# Questions at the Interface: A Nanobody Against a DUF1376 Protein

The target is a DUF1376 domain-containing protein from Candidatus Liberibacter solanacearum, and the binder is a nanobody, numbered sequentially along its chain.

Target sequence: MVNNRPWYKRYPADFISGVLELTLEQKGAYSIIIDLMYDRGGALPDNDKYIAGVCGCSIRKWRSIRIVLEKANKIFSKEGIFIIIALKKR

Starting nanobody: EVQLVESGGGVVQPGGSLRLSCVASRIIYRLIIMAWYRQTPGNQRDWLATIFENLPANYADSVKGRFTVSRDNAKNTVYLQMNSLRPEDTALYYCRDVVRKYWGQGTLVTVSS

The predicted pose of the binder on its target:
Amino acid sequence: MVNNRPWYKRYPADFISGVLELTLEQKGAYSIIIDLMYDRGGALPDNDKYIAGVCGCSIRKWRSIRIVLEKANKIFSKEGIFIIIALKKR
Amino acid sequence: EVQLVESGGGVVQPGGSLRLSCVASRIIYRLIIMAWYRQTPGNQRDWLATIFENLPANYADSVKGRFTVSRDNAKNTVYLQMNSLRPEDTALYYCRDVVRKYWGQGTLVTVSS
């Protein structure tokens, strides 16, 4: 059996600074999709129905949040996955 | 330290079918998120499909409805089923481990009458 209990380090100051301009629901969705990326083995599937289900919102609500996150350069879609830009460590 | 090995390429007539395989070289290696690409001479690699564990795959518009990806975790293998092949599908086909960024060496598909 493959161990499926991944974990990752998060720097609170960097996370908080990066999401200051987001609404409460946008902050919540962003935090969930980061966790979802790690839980899925390191890449976030570009599947609006799946992500909306995990976030606990309608597909329409997720799509409106997705647009904001893309415009804020937090995520972008490439080759079947979302890339989460703000998680790369320098 | 892990090699991805594609196989199943060959020569086929237009309208025909082929199934490509991609296997990891180590038995304990886990295929989590895999993708298929193809390349013609002088061009960049074109993305075709990405396959996940327990979710529907994502496909490029150019191959939707003709190509299907699948996986067999017991064999540590990912497949690309290609149907209704056209001469423009002639290319070197690659699999990739998306997260670990490994590439295979490719398998040649030639579609000609």

Every structure here is a computer model, and every verdict on binding is a prediction made by scoring those models, not a laboratory measurement.

## CDR2 against the target's loops and helices

Q: Start with three edits, Y29N+E53L+L55V. In the binder's CDR1, Y29 has no steady contact. In CDR2, E53 makes a backbone H-bond to the target's R40, and L55 packs on the target's R40, P45 and Y50. Does the mutant hold on to the target more tightly?

A: Seemingly not; its predicted grip loosens. The starting design remains the best design so far. L53 no longer makes the R40 bond, while V55 keeps P45 and Y50 and trades R40 for N47. N29 still touches nothing steadily. The lost H-bond may contribute, but the three edits can't be separated.

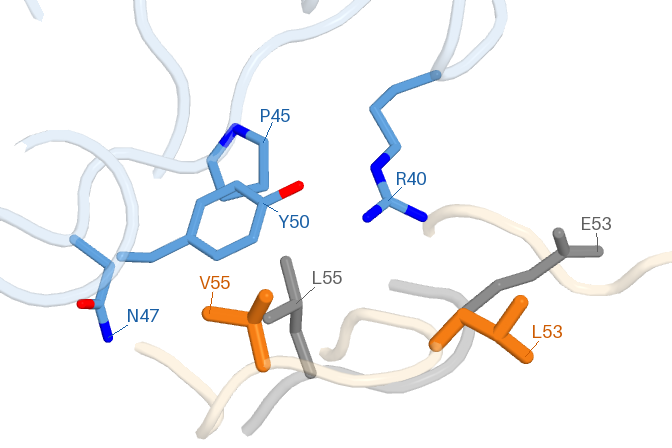
Close-up of L55V and E53L near the target's R40, P45, N47 and Y50, with the old side chains gray, the new ones orange and the target blue. Dashes in these pictures mark polar contacts in a single prediction; the text counts only contacts that most of the models share.

Q: Stay in CDR2. The side chain of T50 H-bonds to the backbone of the target's E79; that of N58 H-bonds to the backbone of D46 and G80, and N58 also packs on G80. How would binding shift if the starting design took on T50N+N58V?

A: It would likely weaken, and by a large margin in the prediction. The model finds no trustworthy arrangement for this mutant, so its new contacts can't be read. One probable reason is that valine's nonpolar side chain can't replace the H-bonds of N58. The share owed to T50N stays unknown.

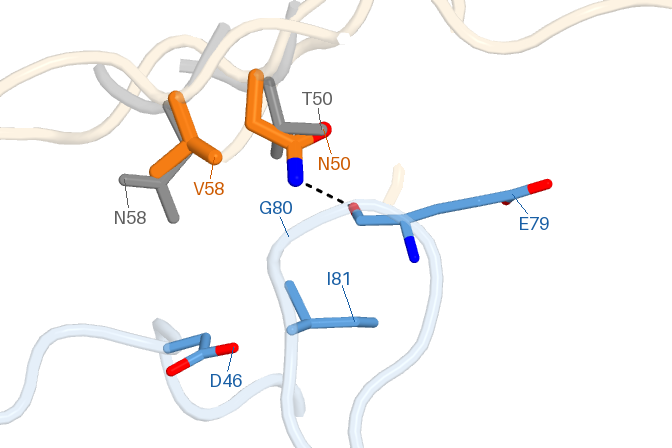
Close-up of T50N and N58V near the target's D46, E79, G80 and I81.

Q: Now I33V+L55V, again on the starting design. I33, in CDR1, packs on the target's A43; L55 packs on R40, P45 and Y50. Judge the mutant: does binding to the target drop?

A: No, it climbs, according to the prediction. Both edits are carried forward in the new best design so far. V33 still packs on A43, and V55 packs on P45, N47 and Y50. Perhaps the smaller valines simply fit better, though the pair was tested together and neither can claim the gain.

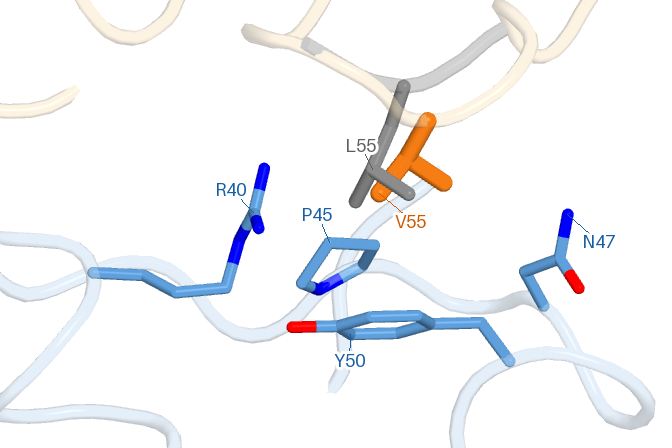
Close-up of L55V near the target's R40, P45, N47 and Y50.

Q: Next come F52Y+P56N+R100E. In CDR2, F52 packs on the target's P45 and I81, and P56 only grazes N47. In CDR3, R100 lightly brushes M1. Tell me whether these edits affect how the binder binds.

A: They seem to: predicted binding weakens severely, and the best design so far is unchanged. No dependable pose emerges, so the contacts don't explain the result. R100E does reverse a charge, but with three edits at once that is only one suspect.

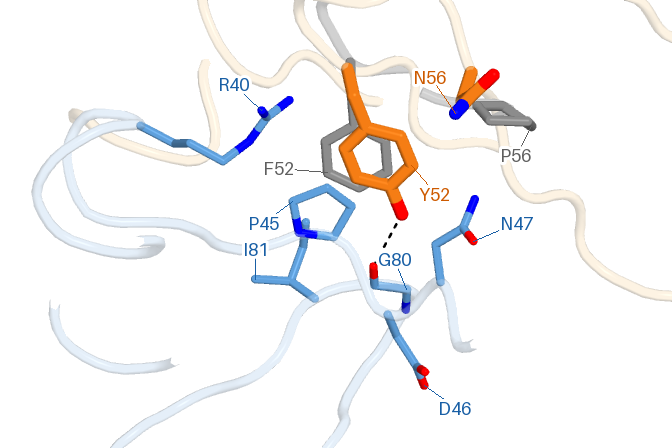
Close-up of F52Y and P56N near the target's R40, P45, D46, N47, G80 and I81.

## CDR1 and CDR3 around the glycine loop

Q: Consider V33I+V99T. V33 packs on the target's A43, and V99, in CDR3, packs on G41 and G42. If both edits were adopted, would they be worth keeping for binding purposes?

A: No, predicted binding declines with them, so both valines stay. I33 still reaches A43, but T99 keeps only G41, and E53 loses its backbone H-bond to R40. Threonine is more polar than valine, which may suit this packing spot less well. The contribution of V33I can't be split off.

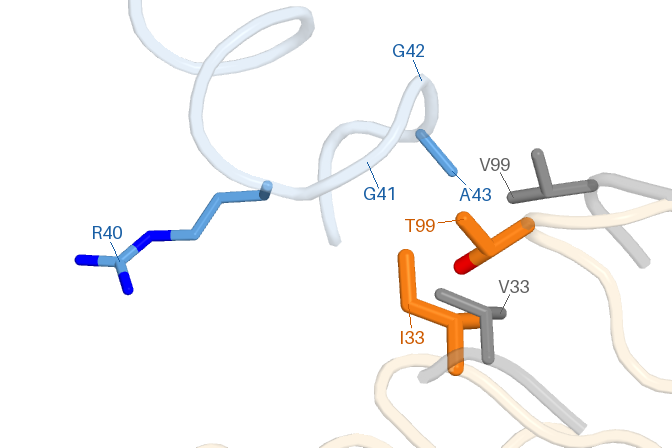
Close-up of V99T and V33I near the target's R40, G41, G42 and A43.

Q: Three more edits: V33Q+F52L+P56L. V33 packs on the target's A43, F52 on P45 and I81, and P56 has slight contact with N47. Is the binder improved by them?

A: It appears not; binding worsens greatly in the prediction, and the edits are dropped. The modelled complex is too uncertain to give new contacts. Q33 would put a polar side chain where a nonpolar one packed, a plausible cost, but F52L and P56L could be equally to blame.

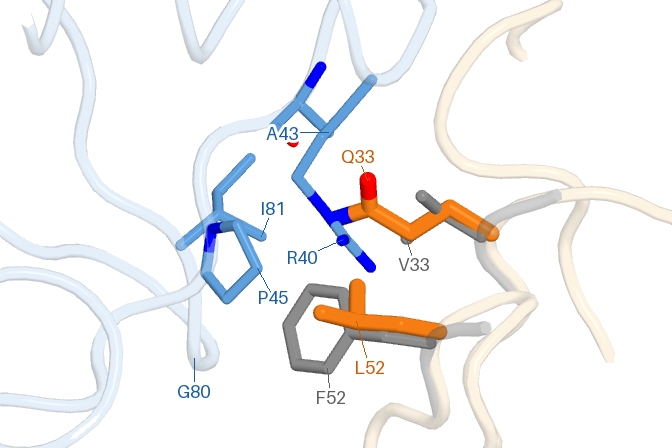
Close-up of F52L and V33Q, with the mutant laid onto the earlier design's pose, near the target's R40, A43, P45, G80 and I81.

Q: Move to I28S+V98L. I28, in CDR1, has no steady target contact, and V98, in CDR3, just grazes the target's I81. Does the mutant hold on more tightly?

A: Seemingly not; its predicted grip stays similar, and the best design so far is kept. S28 now brushes M1, and L98 packs properly on I81. Leucine's larger nonpolar side chain probably explains the added packing, yet that contact brings no visible gain here.

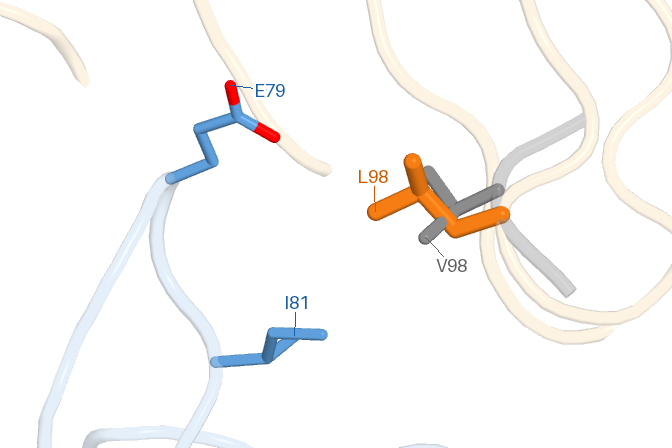
Close-up of V98L near the target's E79 and I81.

Q: Then V55A+V99M. V55 packs on the target's P45, N47 and Y50; V99 packs on G41 and G42. How would binding shift if the best design so far took on both?

A: It would likely weaken, and the predicted fall is large. A55 loses N47, M99 loses G41, and E53 loses its backbone H-bond to R40. T50 gains packing on I81, which doesn't rescue the mutant. Alanine's smaller side chain offers less surface for packing, a likely part of the cost, but M99 changed too.

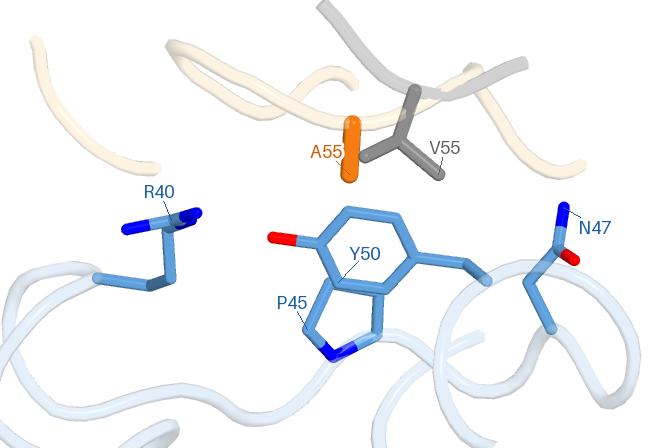
Close-up of V55A near the target's R40, P45, N47 and Y50.

## N58, F52 and the E79 to I81 edge

Q: Now N58Y+R100K. The side chain of N58 H-bonds to the backbone of the target's D46 and G80 and packs on G80, while R100 barely meets M1. Judge the mutant: does binding drop?

A: Yes, it drops sharply in the prediction, and neither edit is kept. Y58 packs on G80 but makes neither H-bond. W47 loses its H-bond to the backbone of E79 and its packing on G80, and E53 loses its bond to R40. T50 gains I81. The larger tyrosine may disturb its neighbors, though R100K came along with it.

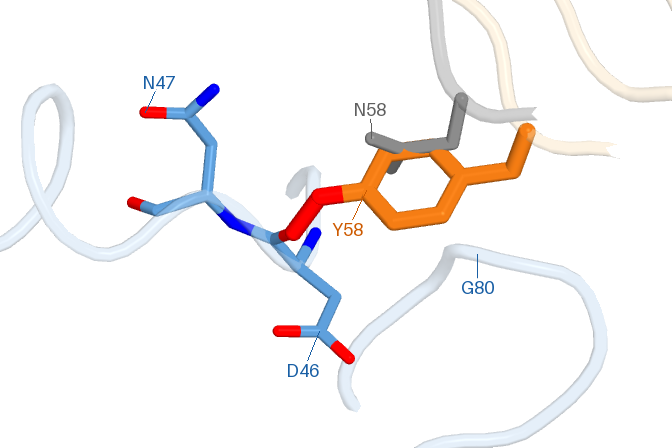
Close-up of N58Y near the target's D46, N47 and G80.

Q: Try R30M+F52Y. R30, in CDR1, packs on the target's V2; F52 packs on P45 and I81. Tell me whether this pair affects how the binder binds.

A: It doesn't appear to; predicted binding is about level, so the best design so far stands. M30 loses V2. Y52 keeps P45, gives up I81 and H-bonds to the backbone of G80, while N58 loses its own bond there and E53 loses R40. Tyrosine keeps an aromatic ring and adds a polar group, so gains and losses may roughly cancel.

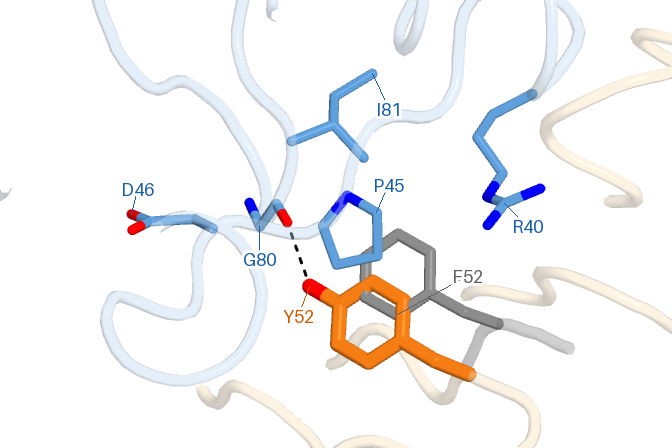
Close-up of F52Y near the target's R40, P45, D46, G80 and I81.

Q: What about I32L+F52V+N58Y? I32, in CDR1, packs on the target's V2, F52 packs on P45 and I81, and N58 holds D46 and G80 as before. If these edits were adopted, would they be worth keeping?

A: No, binding declines steeply with them, by prediction. The model offers no reliable pose, so nothing can be said of the new contacts. Valine lacks the aromatic ring of F52, and N58Y already featured in a steep drop. Either could matter, and I32L can't be cleared.

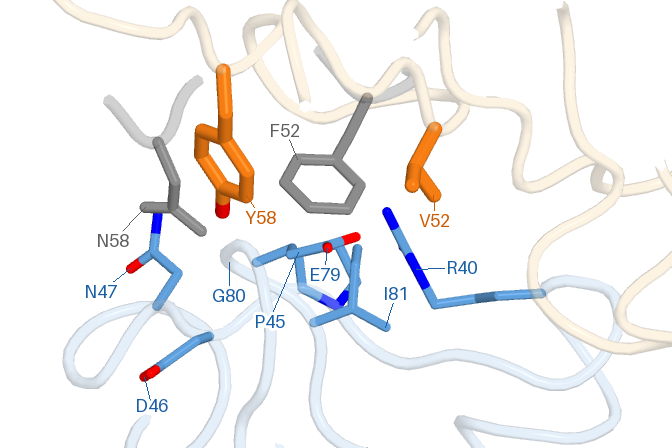
Close-up of N58Y and F52V near the target's R40, P45, D46, N47, E79, G80 and I81.

## The outer turn of CDR2

Q: Take R30F+P56L. R30 packs on the target's V2, and P56 has only faint contact with N47. Is the binder improved by this pair?

A: It appears not; predicted binding worsens, and the best design so far is retained. L56 packs on P45, N47 and Y50, but the pose shifts: V55 loses P45 and N47, F30 loses V2, and E53 loses R40. Larger, nonpolar L56 seems to take over contacts that V55 already supplied, rather than adding to them.

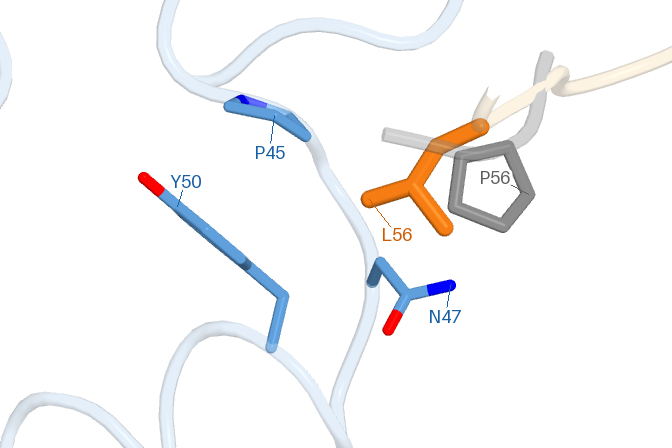
Close-up of P56L near the target's P45, N47 and Y50.

Q: Next, F52M+P56R. F52 packs on the target's P45 and I81, and P56 skims N47. Does the mutant hold on more tightly?

A: Seemingly not; its grip loosens badly in the prediction. Without a believable pose, the new contacts remain unknown. Methionine is nonpolar but not aromatic, so losing the ring is a possible cause; the added charge of R56 is another.

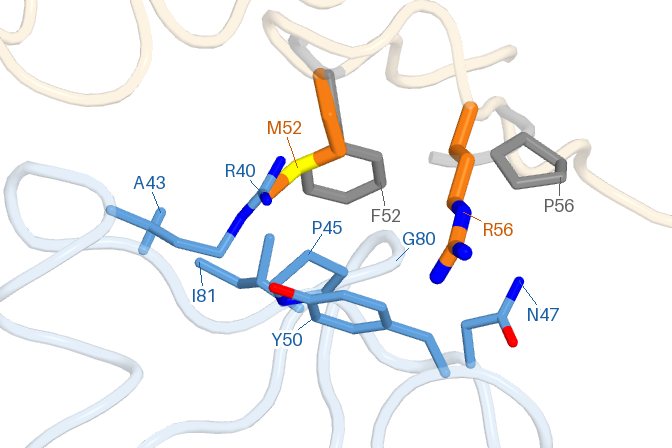
Close-up of F52M and P56R, with the mutant laid onto the earlier design's pose, near the target's R40, A43, P45, N47, Y50, G80 and I81.

Q: Here is N58Y+V98L. N58 H-bonds to the backbone of the target's D46 and G80 and packs on G80; V98 lightly touches I81. How would binding shift with both edits?

A: It would likely weaken, again by a large predicted margin. Y58 does H-bond to D46 and packs on D46 and G80, while L98 still only brushes I81. But W47 loses G80 and E53 loses R40. Since V98L was nearly neutral alongside I28S, suspicion falls on N58Y, whose bulk may cost more than its contacts return.

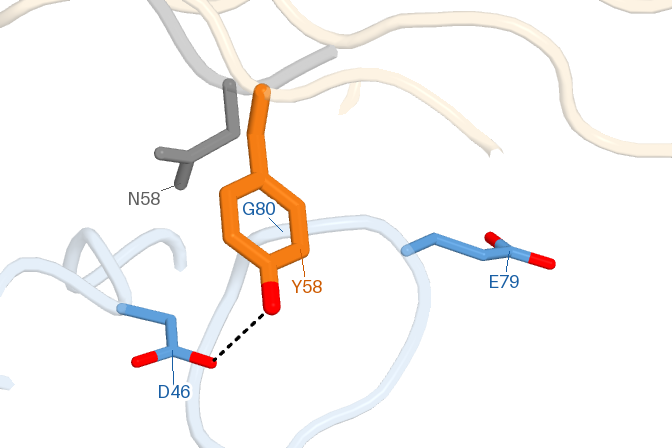
Close-up of N58Y near the target's D46, E79 and G80.

Q: Look at I28N+V55A. I28 has no steady contact, and V55 packs on the target's P45, N47 and Y50. Judge the mutant: does binding drop?

A: Yes, it drops in the prediction, and V55 stays. A55 keeps P45 and Y50 but loses N47, N28 remains without steady contact, and E53 loses its bond to R40. Alanine's smaller packing surface is again a likely factor, though I28N isn't excluded.

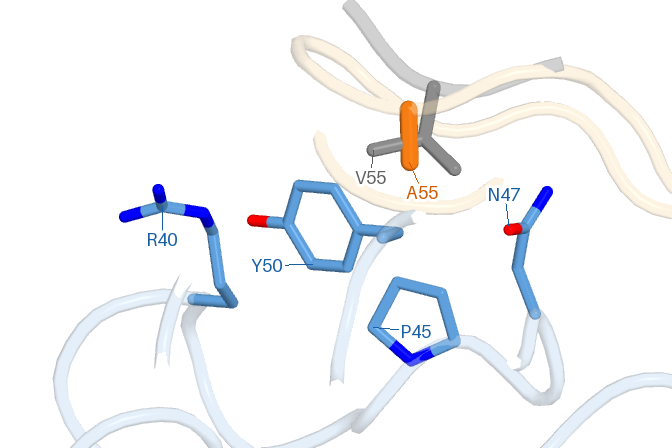
Close-up of V55A near the target's R40, P45, N47 and Y50.

## CDR1, R40 and the CDR3 charges

Q: Return to CDR1 with I32N+E53L. I32 packs on the target's V2, and E53 makes its backbone H-bond to R40. Tell me whether these edits affect how the binder binds.

A: They seem to: predicted binding improves, and both join the best design so far. The side chain of N32 H-bonds to the backbone of R40, and L53 keeps the backbone bond that E53 made. Asparagine's polar side chain allows a bond that isoleucine's can't form, a reasonable source of the gain, though E53L may share in it.

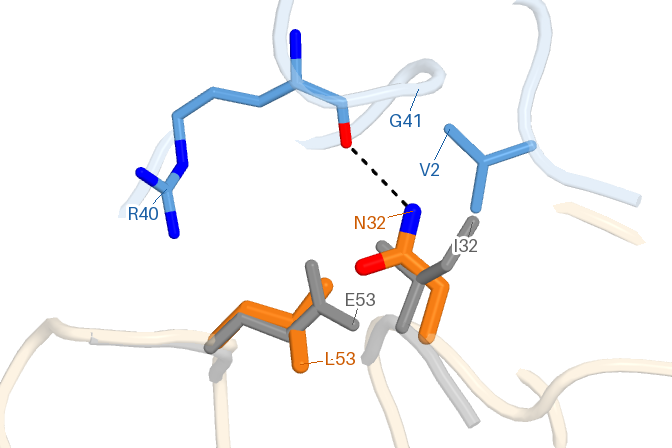
Close-up of I32N and E53L near the target's V2, R40 and G41.

Q: Now I28G+Y29N+K101D. In the updated design I28 barely reaches the target's M1, and neither Y29 nor K101, in CDR3, has a steady contact. If these edits were adopted, would they be worth keeping?

A: Yes, predicted binding improves with them, and all three are carried forward. G28 loses its slight touch, N29 brushes M1, and D101 contacts nothing steadily. Elsewhere, the binder's unchanged R96 gains a salt bridge with E79. That pairing of opposite charges may help, but the contacts don't show which edit brings it about.

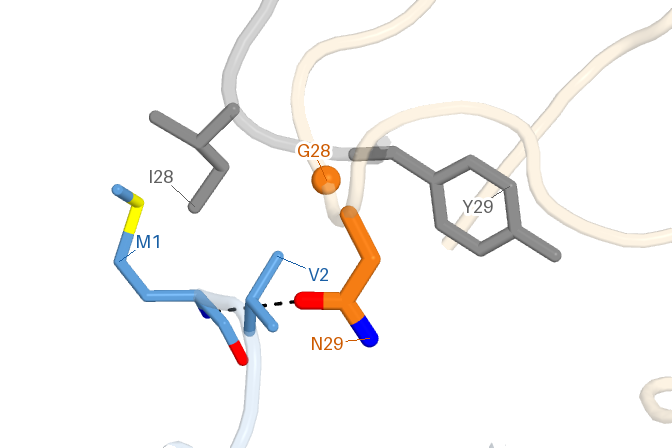
Close-up of Y29N and I28G near the target's M1 and V2.

Q: Consider F52T+N58Y on this new best. F52 packs on the target's P45 and I81; N58 H-bonds to the backbone of D46 and G80 and packs on G80. Is the binder improved?

A: It appears not; binding worsens greatly in the prediction, and both old residues stay. The pose is too unsure to read. Threonine is smaller and has no aromatic ring, so lost packing is a fair guess, with N58Y a second likely burden.

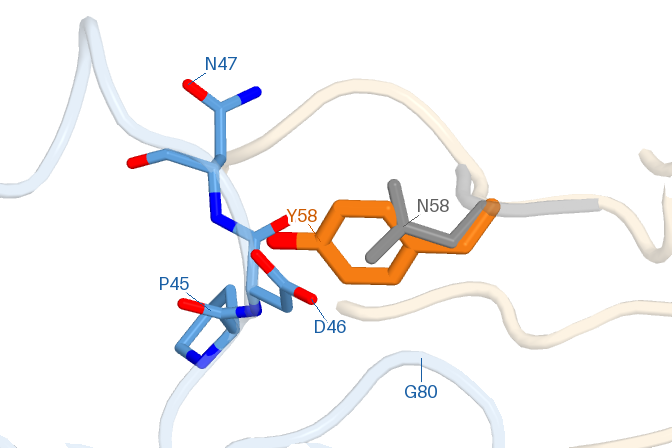
Close-up of N58Y, with the mutant laid onto the earlier design's pose, near the target's P45, D46, N47 and G80.

Q: Turn to N32K+V55L+V99T. The side chain of N32 H-bonds to the backbone of the target's R40, V55 packs on P45, N47 and Y50, and V99 packs on G42. Does the mutant hold on more tightly?

A: Seemingly not; its predicted grip loosens severely. K32 only grazes G41, L55 swaps N47 for R40, and T99 barely meets G41 and A43. Lysine's positive charge near the target's R40, also positive, may be unfavorable, but the three edits can't be told apart.

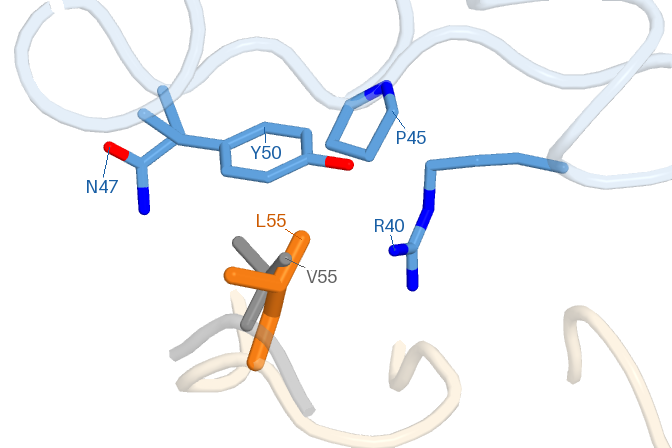
Close-up of V55L near the target's R40, P45, N47 and Y50.

## The whole interface

The overall best is the design that carries I28G, Y29N, I32N, I33V, E53L, L55V and K101D. Its predicted binding is far better than the start's, and its modelled interface is confident.

Final nanobody: EVQLVESGGGVVQPGGSLRLSCVASRIGNRLNVMAWYRQTPGNQRDWLATIFLNVPANYADSVKGRFTVSRDNAKNTVYLQMNSLRPEDTALYYCRDVVRDYWGQGTLVTVSS

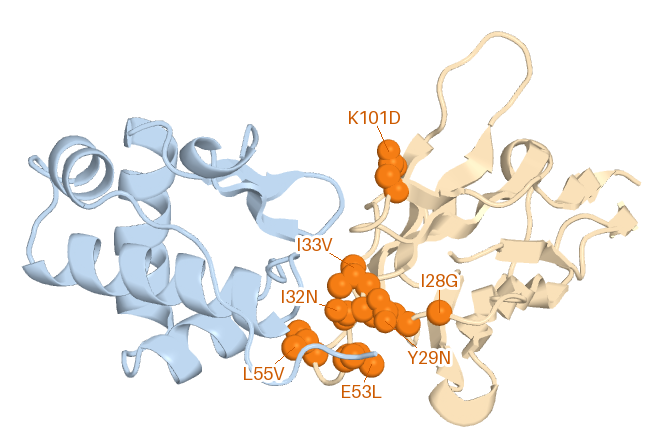
The whole final complex, with the target pale blue, the binder pale orange and the side chains that differ from the start shown as orange spheres.

What does this target want from a binder? The predictions favor a small polar side chain at N58, reaching the backbone of D46 and G80. Valine and tyrosine there appear only in mutants that fall steeply, and tyrosine does so with four different sets of partners. At position 52 they favor an aromatic ring against P45: tyrosine is tolerated in one pairing, while leucine, valine, methionine and threonine all sit in steep losers, always with other edits.

Valine looks best at 55, facing P45, N47 and Y50. Alanine and a return to leucine both accompany losses, though L55V itself also appears in a losing trio. Valine at 33, against A43, and at 99, against the glycines, is likewise favored over the alternatives tried, none tested alone. At 32, asparagine's bond to the backbone of R40 is promising; lysine is a poor bet.

Y37, W47 and T50 gather around E79, and R96 adds a salt bridge there. Only T50 was edited directly, in one failing pair, so keeping all four is prudent rather than proven. Around P56 and R100, no replacement has yet accompanied a gain. The edits E53L and Y29N each appear in both a losing and a winning mutant, a reminder that an edit's value depends on its company. The safest course the predictions support is to protect the polar bonds and snug nonpolar contacts, and to avoid bulk at N58.